# Fitting a nanobody to the surface of MsrB

This site on peptide methionine sulfoxide reductase MsrB poses a mixed chemical problem. Aromatic and sulfur-containing side chains, which tend to favor burial, lie among arginines and backbone groups that need water or a polar partner. A binder has to cover the first kind without stranding the second.

Target sequence: MADPKHKSEREWSEELTPQQYHVLREKGTERPFSGEYDEFFEQGEYVCAGCGQKLFASDAKYSSGCGWPAFTRPSMGDAVAEHRDTTHGMIRTEVTCAKCDGHLGHVFPDGPVDQGGLRYCINSAALEFSGDTTDNKGE

Starting nanobody: EVKLVESGGGLVQPGGSLRLSCAASGSSFGFEYMGWYRQTPGKQRDLVADITLGGYIYYGDSVKGRFTISRDNTKNTVYLQMNSLKPEDTAVYYCYGTNYYRQTYWGQGTQVTVSS

Here is the predicted structure of the unmutated complex.
């Protein structure tokens, strides 16, 4: 438990790419439509790029048209933490990785109604994709 | 109703210049990002440039050094100065704006044609 939350900013900056550090540690937002996973719908899992915790699965990913990867739900309810964000004179809900406190993005109540009404709008730079296991031919 | 209206397109010779404008109206939220994509028939849209409310700028590689983006936040307007135009810059240019609630709006497009 203690190692990811007690890692220094120097250690993070040495382990993360500049863009990953900007998003995860400095609460930055990647440019819309720029992220690796924006129009990416391969089957698999999305883990925190900082600490490797599973955060989202491909079955919750959908095309929102917003310019960032969008999910209807996290893989488990305690994989992410939510915080009130009053920056820019607005009230938004920030989403962070529960294991390392890395900034992931925001959640909004304008998601698909038939899938719970939530849109987790997540920076690609906060995620790493892990596809299904490779094999010669799956059944 | 949010509306984005592009202007300034047209026909220009290679080496020439054009200035595009895009004015936004009807938004109750400010735009975090404003910028431009372009599309030629049968191809995917290319990001040309965008700029944040705070002035952080990105350019696509094919336009760096030739195009300059700016915005006037009091008029909710973004500008694209296009210099040293080449035939491969021929496209429909679409303005976009993305607000702080991560909702994205598009203009109808303005044609830019670079031809001798």
């Amino acid at each position: 438990m203690a190692d990811p939350k007690h890692k220094s900013e120097r250690e993070w900056s040495e382990e993360l790419t500049p863009q990953q550090y900007h998003v995860l540690r400095e609460k930055g937002t990647e440019r819309p439509f720029s992220g690796e996973y924006d129009e990416f719908f391969e089957q698999g899992e999305y883990v925190c790029a900082g600490c490797g915790q599973k955060l989202f699965a491909s079955d919750a990913k959908y095309s929102s048209g917003c310019g960032w990867p969008a999910f209807t739900r996290p893989s488990m309810g305690d994989a992410v933490a939510e915080h009130r964000d009053t920056t820019h004179g607005m009230i938004r809900t920030e989403v962070t990785c529960a294991k390392c406190d890395g900034h992931l993005g925001h959640v909004f109540p304008d998601g698909p109604v038939d899938q719970g009404g939530l849109r987790y709008c997540i920076n690609s730079a906060a995620l790493e994709f892990s596809g299904d296991t490779t094999d010669n031919k799956g059944e | 109703e949010v509306k984005l209206v592009e202007s300034g397109g047209g026909l220009v010779q290679p080496g020439g210049s054009l200035r595009l404008s895009c004015a936004a109206s009807g938004s109750s939220f400010g735009f975090e990002y404003m910028g431009w994509y372009r599309q030629t028939p049968g191809k995917q849209r290319d990001l040309v440039a965008d700029i944040t409310l705070g002035g952080y700028i990105y350019y696509g590689d094919s336009v760096k050094g030739r195009f300059t983006i700016s915005r006037d936040n009091t008029k909710n307007t973004v500008y694209l100065q296009m210099n040293s135009l080449k035939p491969e810059d021929t496209a429909v240019y679409y303005c976009y704006g993305t607000n702080y609630y991560r909702q994205t709006y598009w203009g109808q497009g303005t044609q830019v044609t670079v031809s001798s």

All structures and binding outcomes here are computed predictions, with nothing measured in an assay. Numbering runs sequentially along each chain rather than by an antibody scheme, and CDR1 to CDR3 are the nanobody's binding loops.

## Step 1: Y33F + R102I

The modeled change is Y33F + R102I, and it appears to impair binding severely. In the starting binder, CDR1's Tyr33 hydrogen-bonds to the backbone of target Thr29, while CDR3's Arg102 lies against target Thr29, Trp68, Phe108 and Cys121. The variant has no reliable placement, so the missing hydroxyl and the shortened side chain cannot be judged separately.

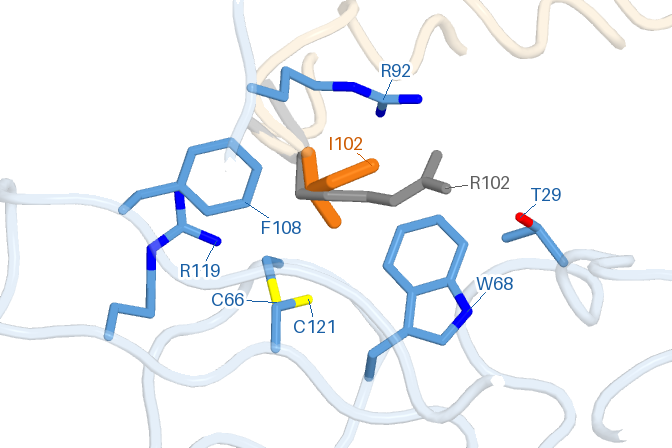
R102I, with the old side chain gray, the new one orange, and target residues including Trp68, Phe108 and Cys121 blue. Throughout, dashed lines are the polar contacts of just the one model drawn; the text goes by what most predictions agree on, which may be fewer bonds.

## Step 2: Y101R + R102A

Against the starting design, Y101R + R102A is predicted to be far weaker. Binder Tyr101 normally touches target Met90, Arg92 and Phe108. No dependable complex emerges, plausibly because one swap brings positive charge toward target Arg92 while the other strips away a large contact surface.

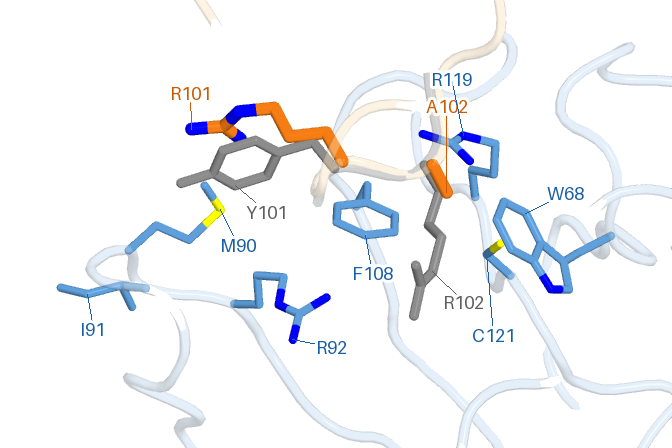
R102A and Y101R beside target Trp68, Met90, Arg92 and Phe108.

## Step 3: Y58H + Y96V + Y100F

Carrying Y58H + Y96V + Y100F, the nanobody is predicted to bind far better than the starting design. In CDR2, His58 keeps the contact with target Arg31. In CDR3, Val96 only grazes target Phe33, where tyrosine covered both it and Pro32. Binder Phe100 still rests on target His88 and Met90, so that packing needs no hydroxyl.

Elsewhere, binder Tyr33 gains contact with target Trp68, and binder Tyr101 gains a hydrogen bond to the backbone of target Ile91. The loops may be settling more snugly, though no single swap can take the credit. All three carry forward.

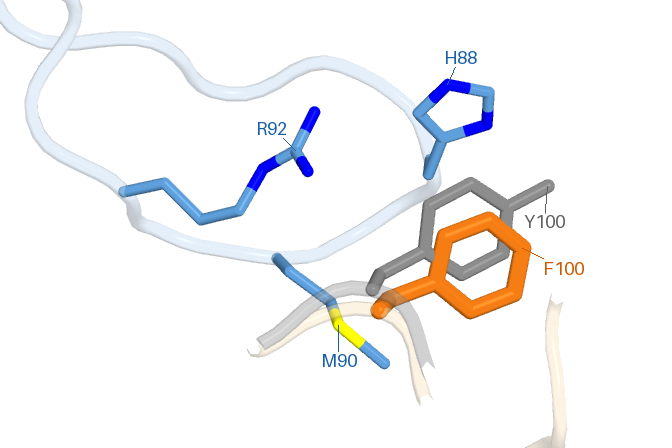
Y100F beside target His88, Met90 and Arg92.

## Step 4: H58Q + T98W

Should H58Q + T98W be adopted, the predicted grip becomes much weaker. Binder Gln58 still meets target Arg31. In CDR3, Thr98 touches only target Trp68, whereas tryptophan also reaches Pro32, Phe33 and the Cys66 backbone. However, binder Thr104 loses target Phe33, and the bond to target Ile91 disappears, suggesting that the bulky ring displaces its neighbors.

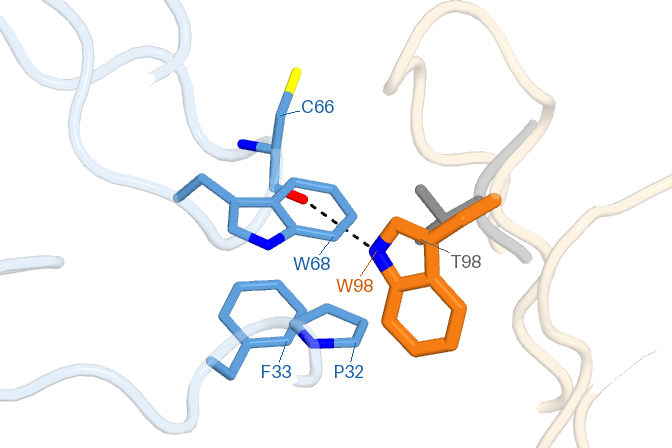
T98W among target Pro32, Phe33, Cys66 and Trp68.

## Step 5: D50N + F100A

Here D50N + F100A is modeled, and it appears to weaken binding. Asp50 in CDR2 forms a salt bridge with target Arg31, which neutral asparagine cannot preserve. Binder Ala100 keeps target Met90 but no longer reaches His88. Either loss could account for the decline.

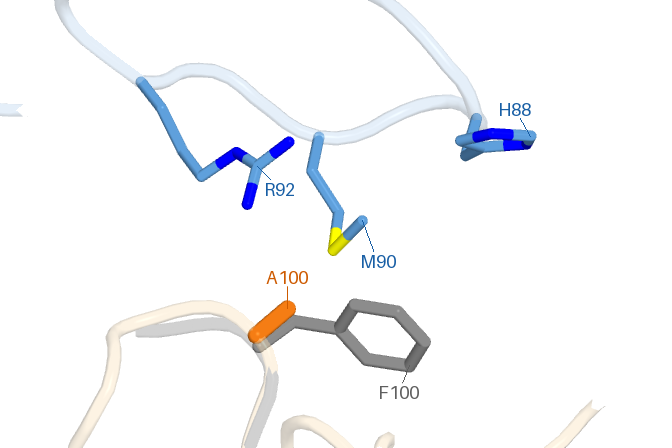
F100A beside target His88, Met90 and Arg92.

## Step 6: F100E + Y101F + T104W

Compared with the best design so far, F100E + Y101F + T104W is computed to be far weaker. The variant cannot be placed with confidence. Glutamate may be costly to bury beside target Met90, and tryptophan may crowd the spot where binder Thr104 hydrogen-bonds to the backbone of target Cys66. Binder Phe101 also lacks a hydroxyl to offer target Ile91.

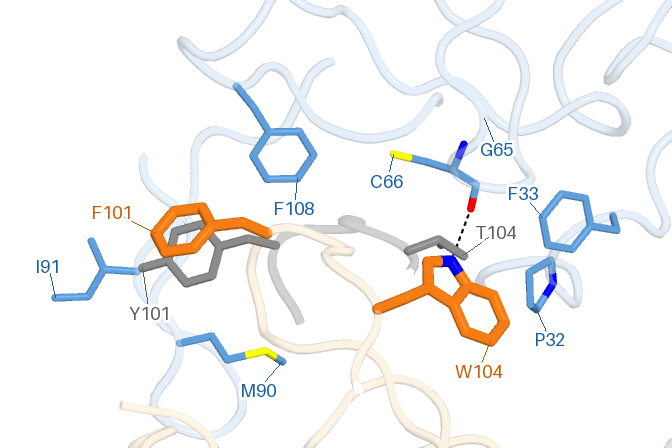
Y101F and T104W with target Phe33, Cys66, Met90 and Ile91.

## Step 7: H58Y + F100P

With H58Y + F100P, the nanobody is expected to bind far worse than the best design so far. Binder Tyr58 touches target Arg31 just as histidine does, but binder Pro100 gives up target His88. The contacts gained in step 3 with target Trp68 and Ile91 also vanish, perhaps because proline constrains the CDR3 backbone.

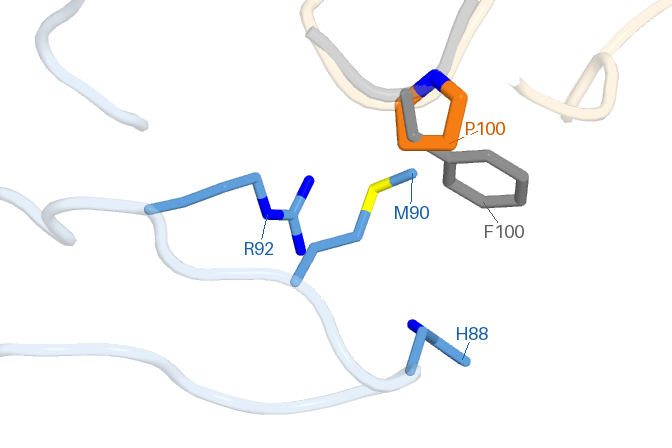
F100P beside target His88, Met90 and Arg92.

## Step 8: Y33H + F100I

If Y33H + F100I is adopted, the target is predicted to be held much more weakly. Binder His33 keeps target Pro32 but loses Arg31 and Trp68, while binder Ile100 trades target His88 and Met90 for Arg92. The salt bridge from binder Asp50 and the bond to target Ile91 break too, so the disturbance seems to spread beyond the swapped positions.

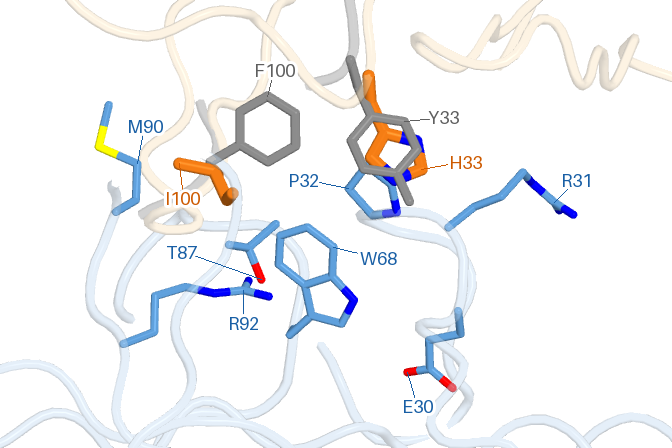
F100I and Y33H with target Arg31, Pro32, Trp68, Met90 and Arg92.

## Step 9: Y101G + R102Y

Modeling Y101G + R102Y suggests a large loss of binding. Glycine removes the side chain that covers target Met90 and Phe108 and probably loosens CDR3, while tyrosine puts a rigid ring where flexible arginine meets target Trp68. Without a trustworthy bound structure, blame remains uncertain.

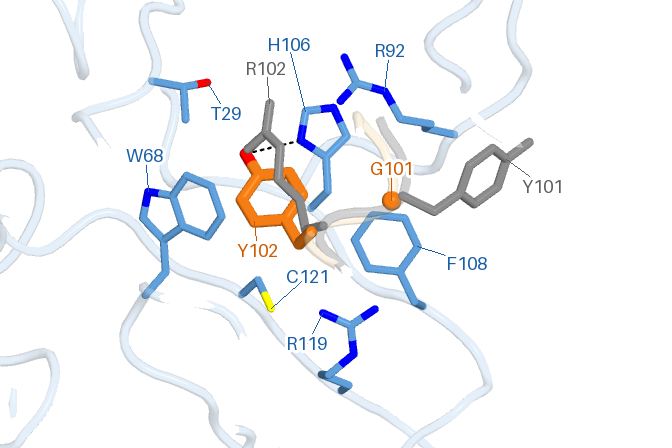
R102Y and Y101G with target Trp68, Arg92, His106 and Phe108.

## Step 10: H58Y + R102Y

Next to the best design so far, H58Y + R102Y is predicted to be much weaker. Binder Tyr102 keeps arginine's packing partners, adds a hydrogen bond to target His106 and removes a positive charge near target Arg92. Binder Tyr58 still meets target Arg31. These local contacts do not explain the drop, though the step 3 gains at target Trp68 and Ile91 are again lost.

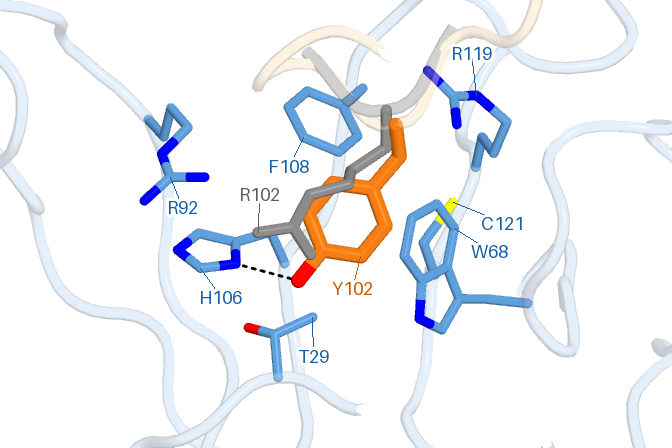
R102Y among target Thr29, Trp68, His106, Phe108 and Cys121.

## Step 11: D50Y + Q103R + T104E

Bearing D50Y + Q103R + T104E, the nanobody is computed to bind far worse than the best design so far. Binder Gln103 hydrogen-bonds to target Asp110, so arginine there looks chemically reasonable, yet no convincing complex forms. Losing the acidic partner of target Arg31, or putting a carboxylate beside target Phe33 and Cys66, may outweigh any benefit.

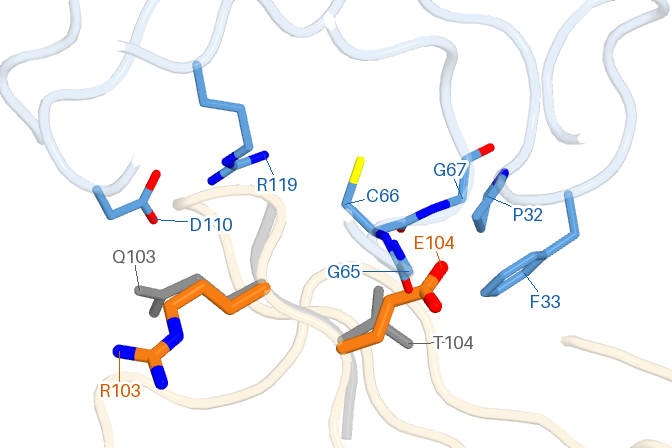
T104E and Q103R, laid onto the earlier design's pose, near target Phe33, Cys66 and Asp110.

## Step 12: V96Q + F100L + T104Y

Adopting V96Q + F100L + T104Y is expected to loosen the hold greatly. The new contacts cannot be read reliably. Leucine lacks the flat face that binder Phe100 offers target His88, and the other swaps both add bulk near target Phe33, where room may be limited.

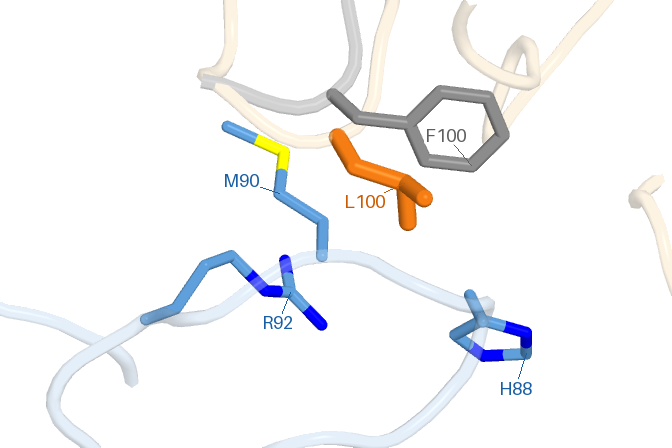
F100L beside target His88, Met90 and Arg92.

## Step 13: Y33E + T98L + Y101N

When Y33E + T98L + Y101N is modeled, binding appears to suffer badly. The nanobody finds no well-defined position. Short polar groups replace the rings covering target Pro32 and Met90, and a larger side chain faces target Trp68, so poorer nonpolar packing is a likely cause.

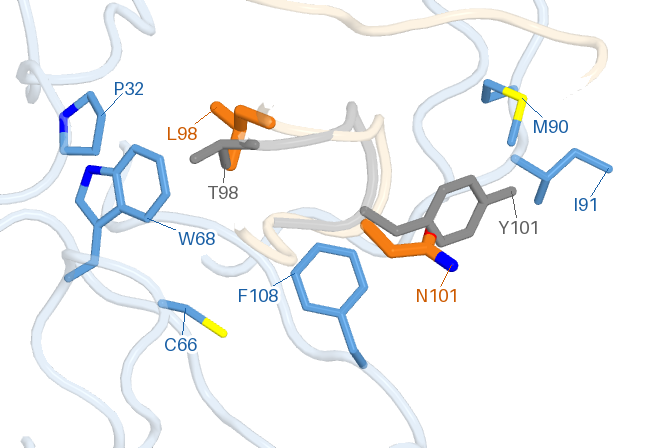
Y101N and T98L with target Pro32, Trp68, Met90 and Phe108.

## Step 14: Y101E + T104H

Relative to the best design so far, Y101E + T104H gives far weaker predicted binding. The bound arrangement is again uncertain. Glutamate probably suits the greasy target Met90 and Phe108 poorly, and histidine may not fit where threonine tucks against target Phe33 and Cys66.

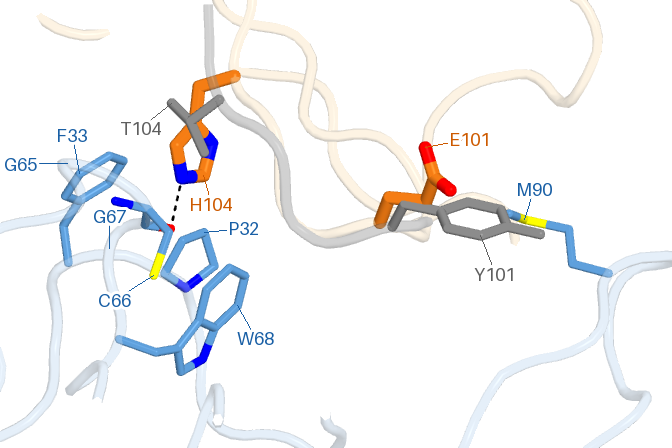
T104H and Y101E with target Phe33, Cys66, Trp68 and Met90.

## Step 15: L53Y + Y101M

Carrying L53Y + Y101M, the nanobody is predicted to bind better than the best design so far. Binder Met101 gives up the hydrogen bond to target Ile91 but keeps Met90 and Phe108 and adds packing against Arg92. A flexible, nonpolar chain may follow this surface better than a ring. CDR2 position 53 has no consistent target contact before or after, so its contribution is unclear. Both swaps are kept.

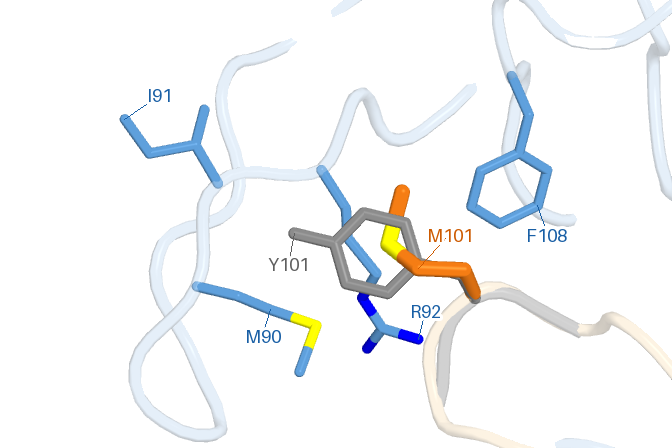
Y101M among target Met90, Ile91, Arg92 and Phe108.

## Step 16: Y33R + F100M

Should Y33R + F100M be adopted, the computed hold becomes far weaker. Binder Met100 keeps phenylalanine's partners, but binder Arg33 loses target Trp68 and brings a possibly repulsive charge near target Arg31. Binder Met101 also slips away from target Arg92.

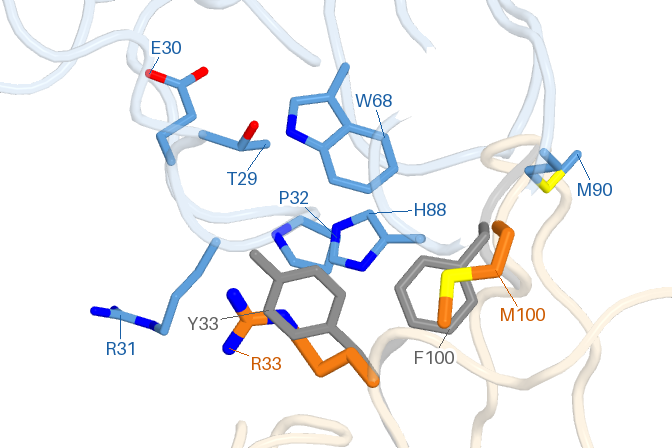
F100M and Y33R with target Arg31, Pro32, Trp68, His88 and Met90.

## Step 17: R102T + T104S

The modeled pair is R102T + T104S, and it appears to reduce binding. Binder Ser104 preserves threonine's contacts. Binder Thr102 still touches target Trp68, Phe108 and Cys121 but loses both packing and a hydrogen bond at Thr29. Arginine's reach may be worth its uncomfortable closeness to target Arg92.

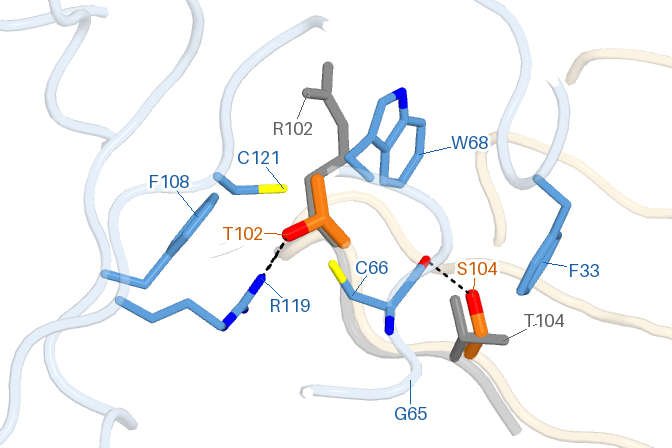
R102T and T104S with target Phe33, Cys66, Trp68, Phe108 and Cys121.

## Step 18: Y33F + T98S

Against the best design so far, Y33F + T98S is predicted to be stronger. Binder Phe33 retains target Arg31, Pro32 and Trp68 and adds Thr29, while binder Ser98 still touches target Trp68. Trimming a hydroxyl and a methyl group may allow a closer fit, and both swaps are kept. This hints that R102I drove the loss in step 1, although the surrounding sequence differs.

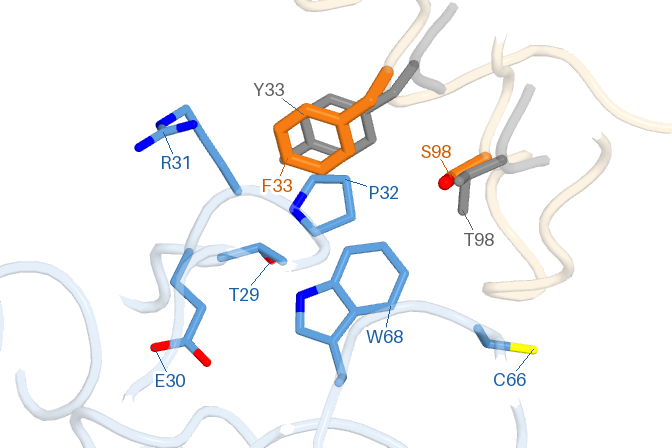
Y33F and T98S with target Thr29, Arg31, Pro32 and Trp68.

## The resulting design

The best design overall comes from step 18 and carries Y33F + L53Y + Y58H + Y96V + T98S + Y100F + Y101M. It is predicted to bind far better than the start, with a confidently modeled interface.

Final sequence: EVKLVESGGGLVQPGGSLRLSCAASGSSFGFEFMGWYRQTPGKQRDLVADITYGGYIHYGDSVKGRFTISRDNTKNTVYLQMNSLKPEDTAVYYCVGSNFMRQTYWGQGTQVTVSS

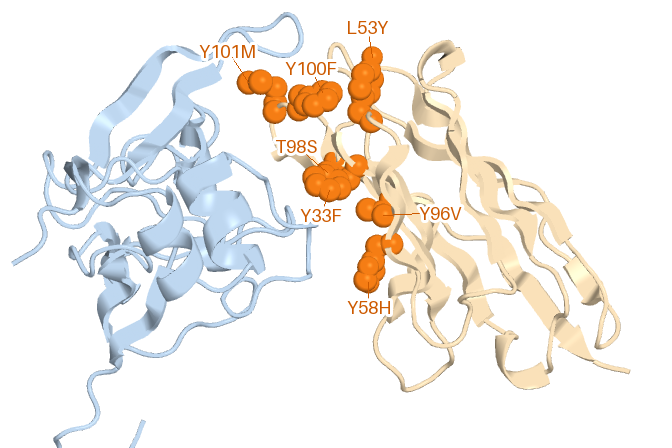
The whole final complex, with the target pale blue, the binder pale orange, and side chains that differ from the start as orange spheres.

## What MsrB wants from a binder

Every step combines swaps, so preferences at single positions are inferences. The predictions favor an interface centered on binder positions 100 to 102, whose backbone hydrogen-bonds to target Arg92 and Arg119. Within it, they favor phenylalanine at 100 against target His88 and Met90, flexible nonpolar methionine at 101 against target Met90 and Phe108, and long arginine at 102 spanning target Thr29, Trp68, Phe108 and Cys121.

Around target Arg31, they favor a phenyl ring at binder position 33, an acid at 50 and histidine at 58. Small hydroxyl-bearing side chains suit binder positions 98 and 104, beside target Trp68 and Cys66 respectively, while framework Trp106 covers target Phe33.

The predictions disfavor designs with bulk at binder positions 98 or 104, charge at 33 or 101, no ring at 100, or a replacement for Asp50 or Arg102. They also give little reward for extra contacts at one position when established contacts elsewhere are lost.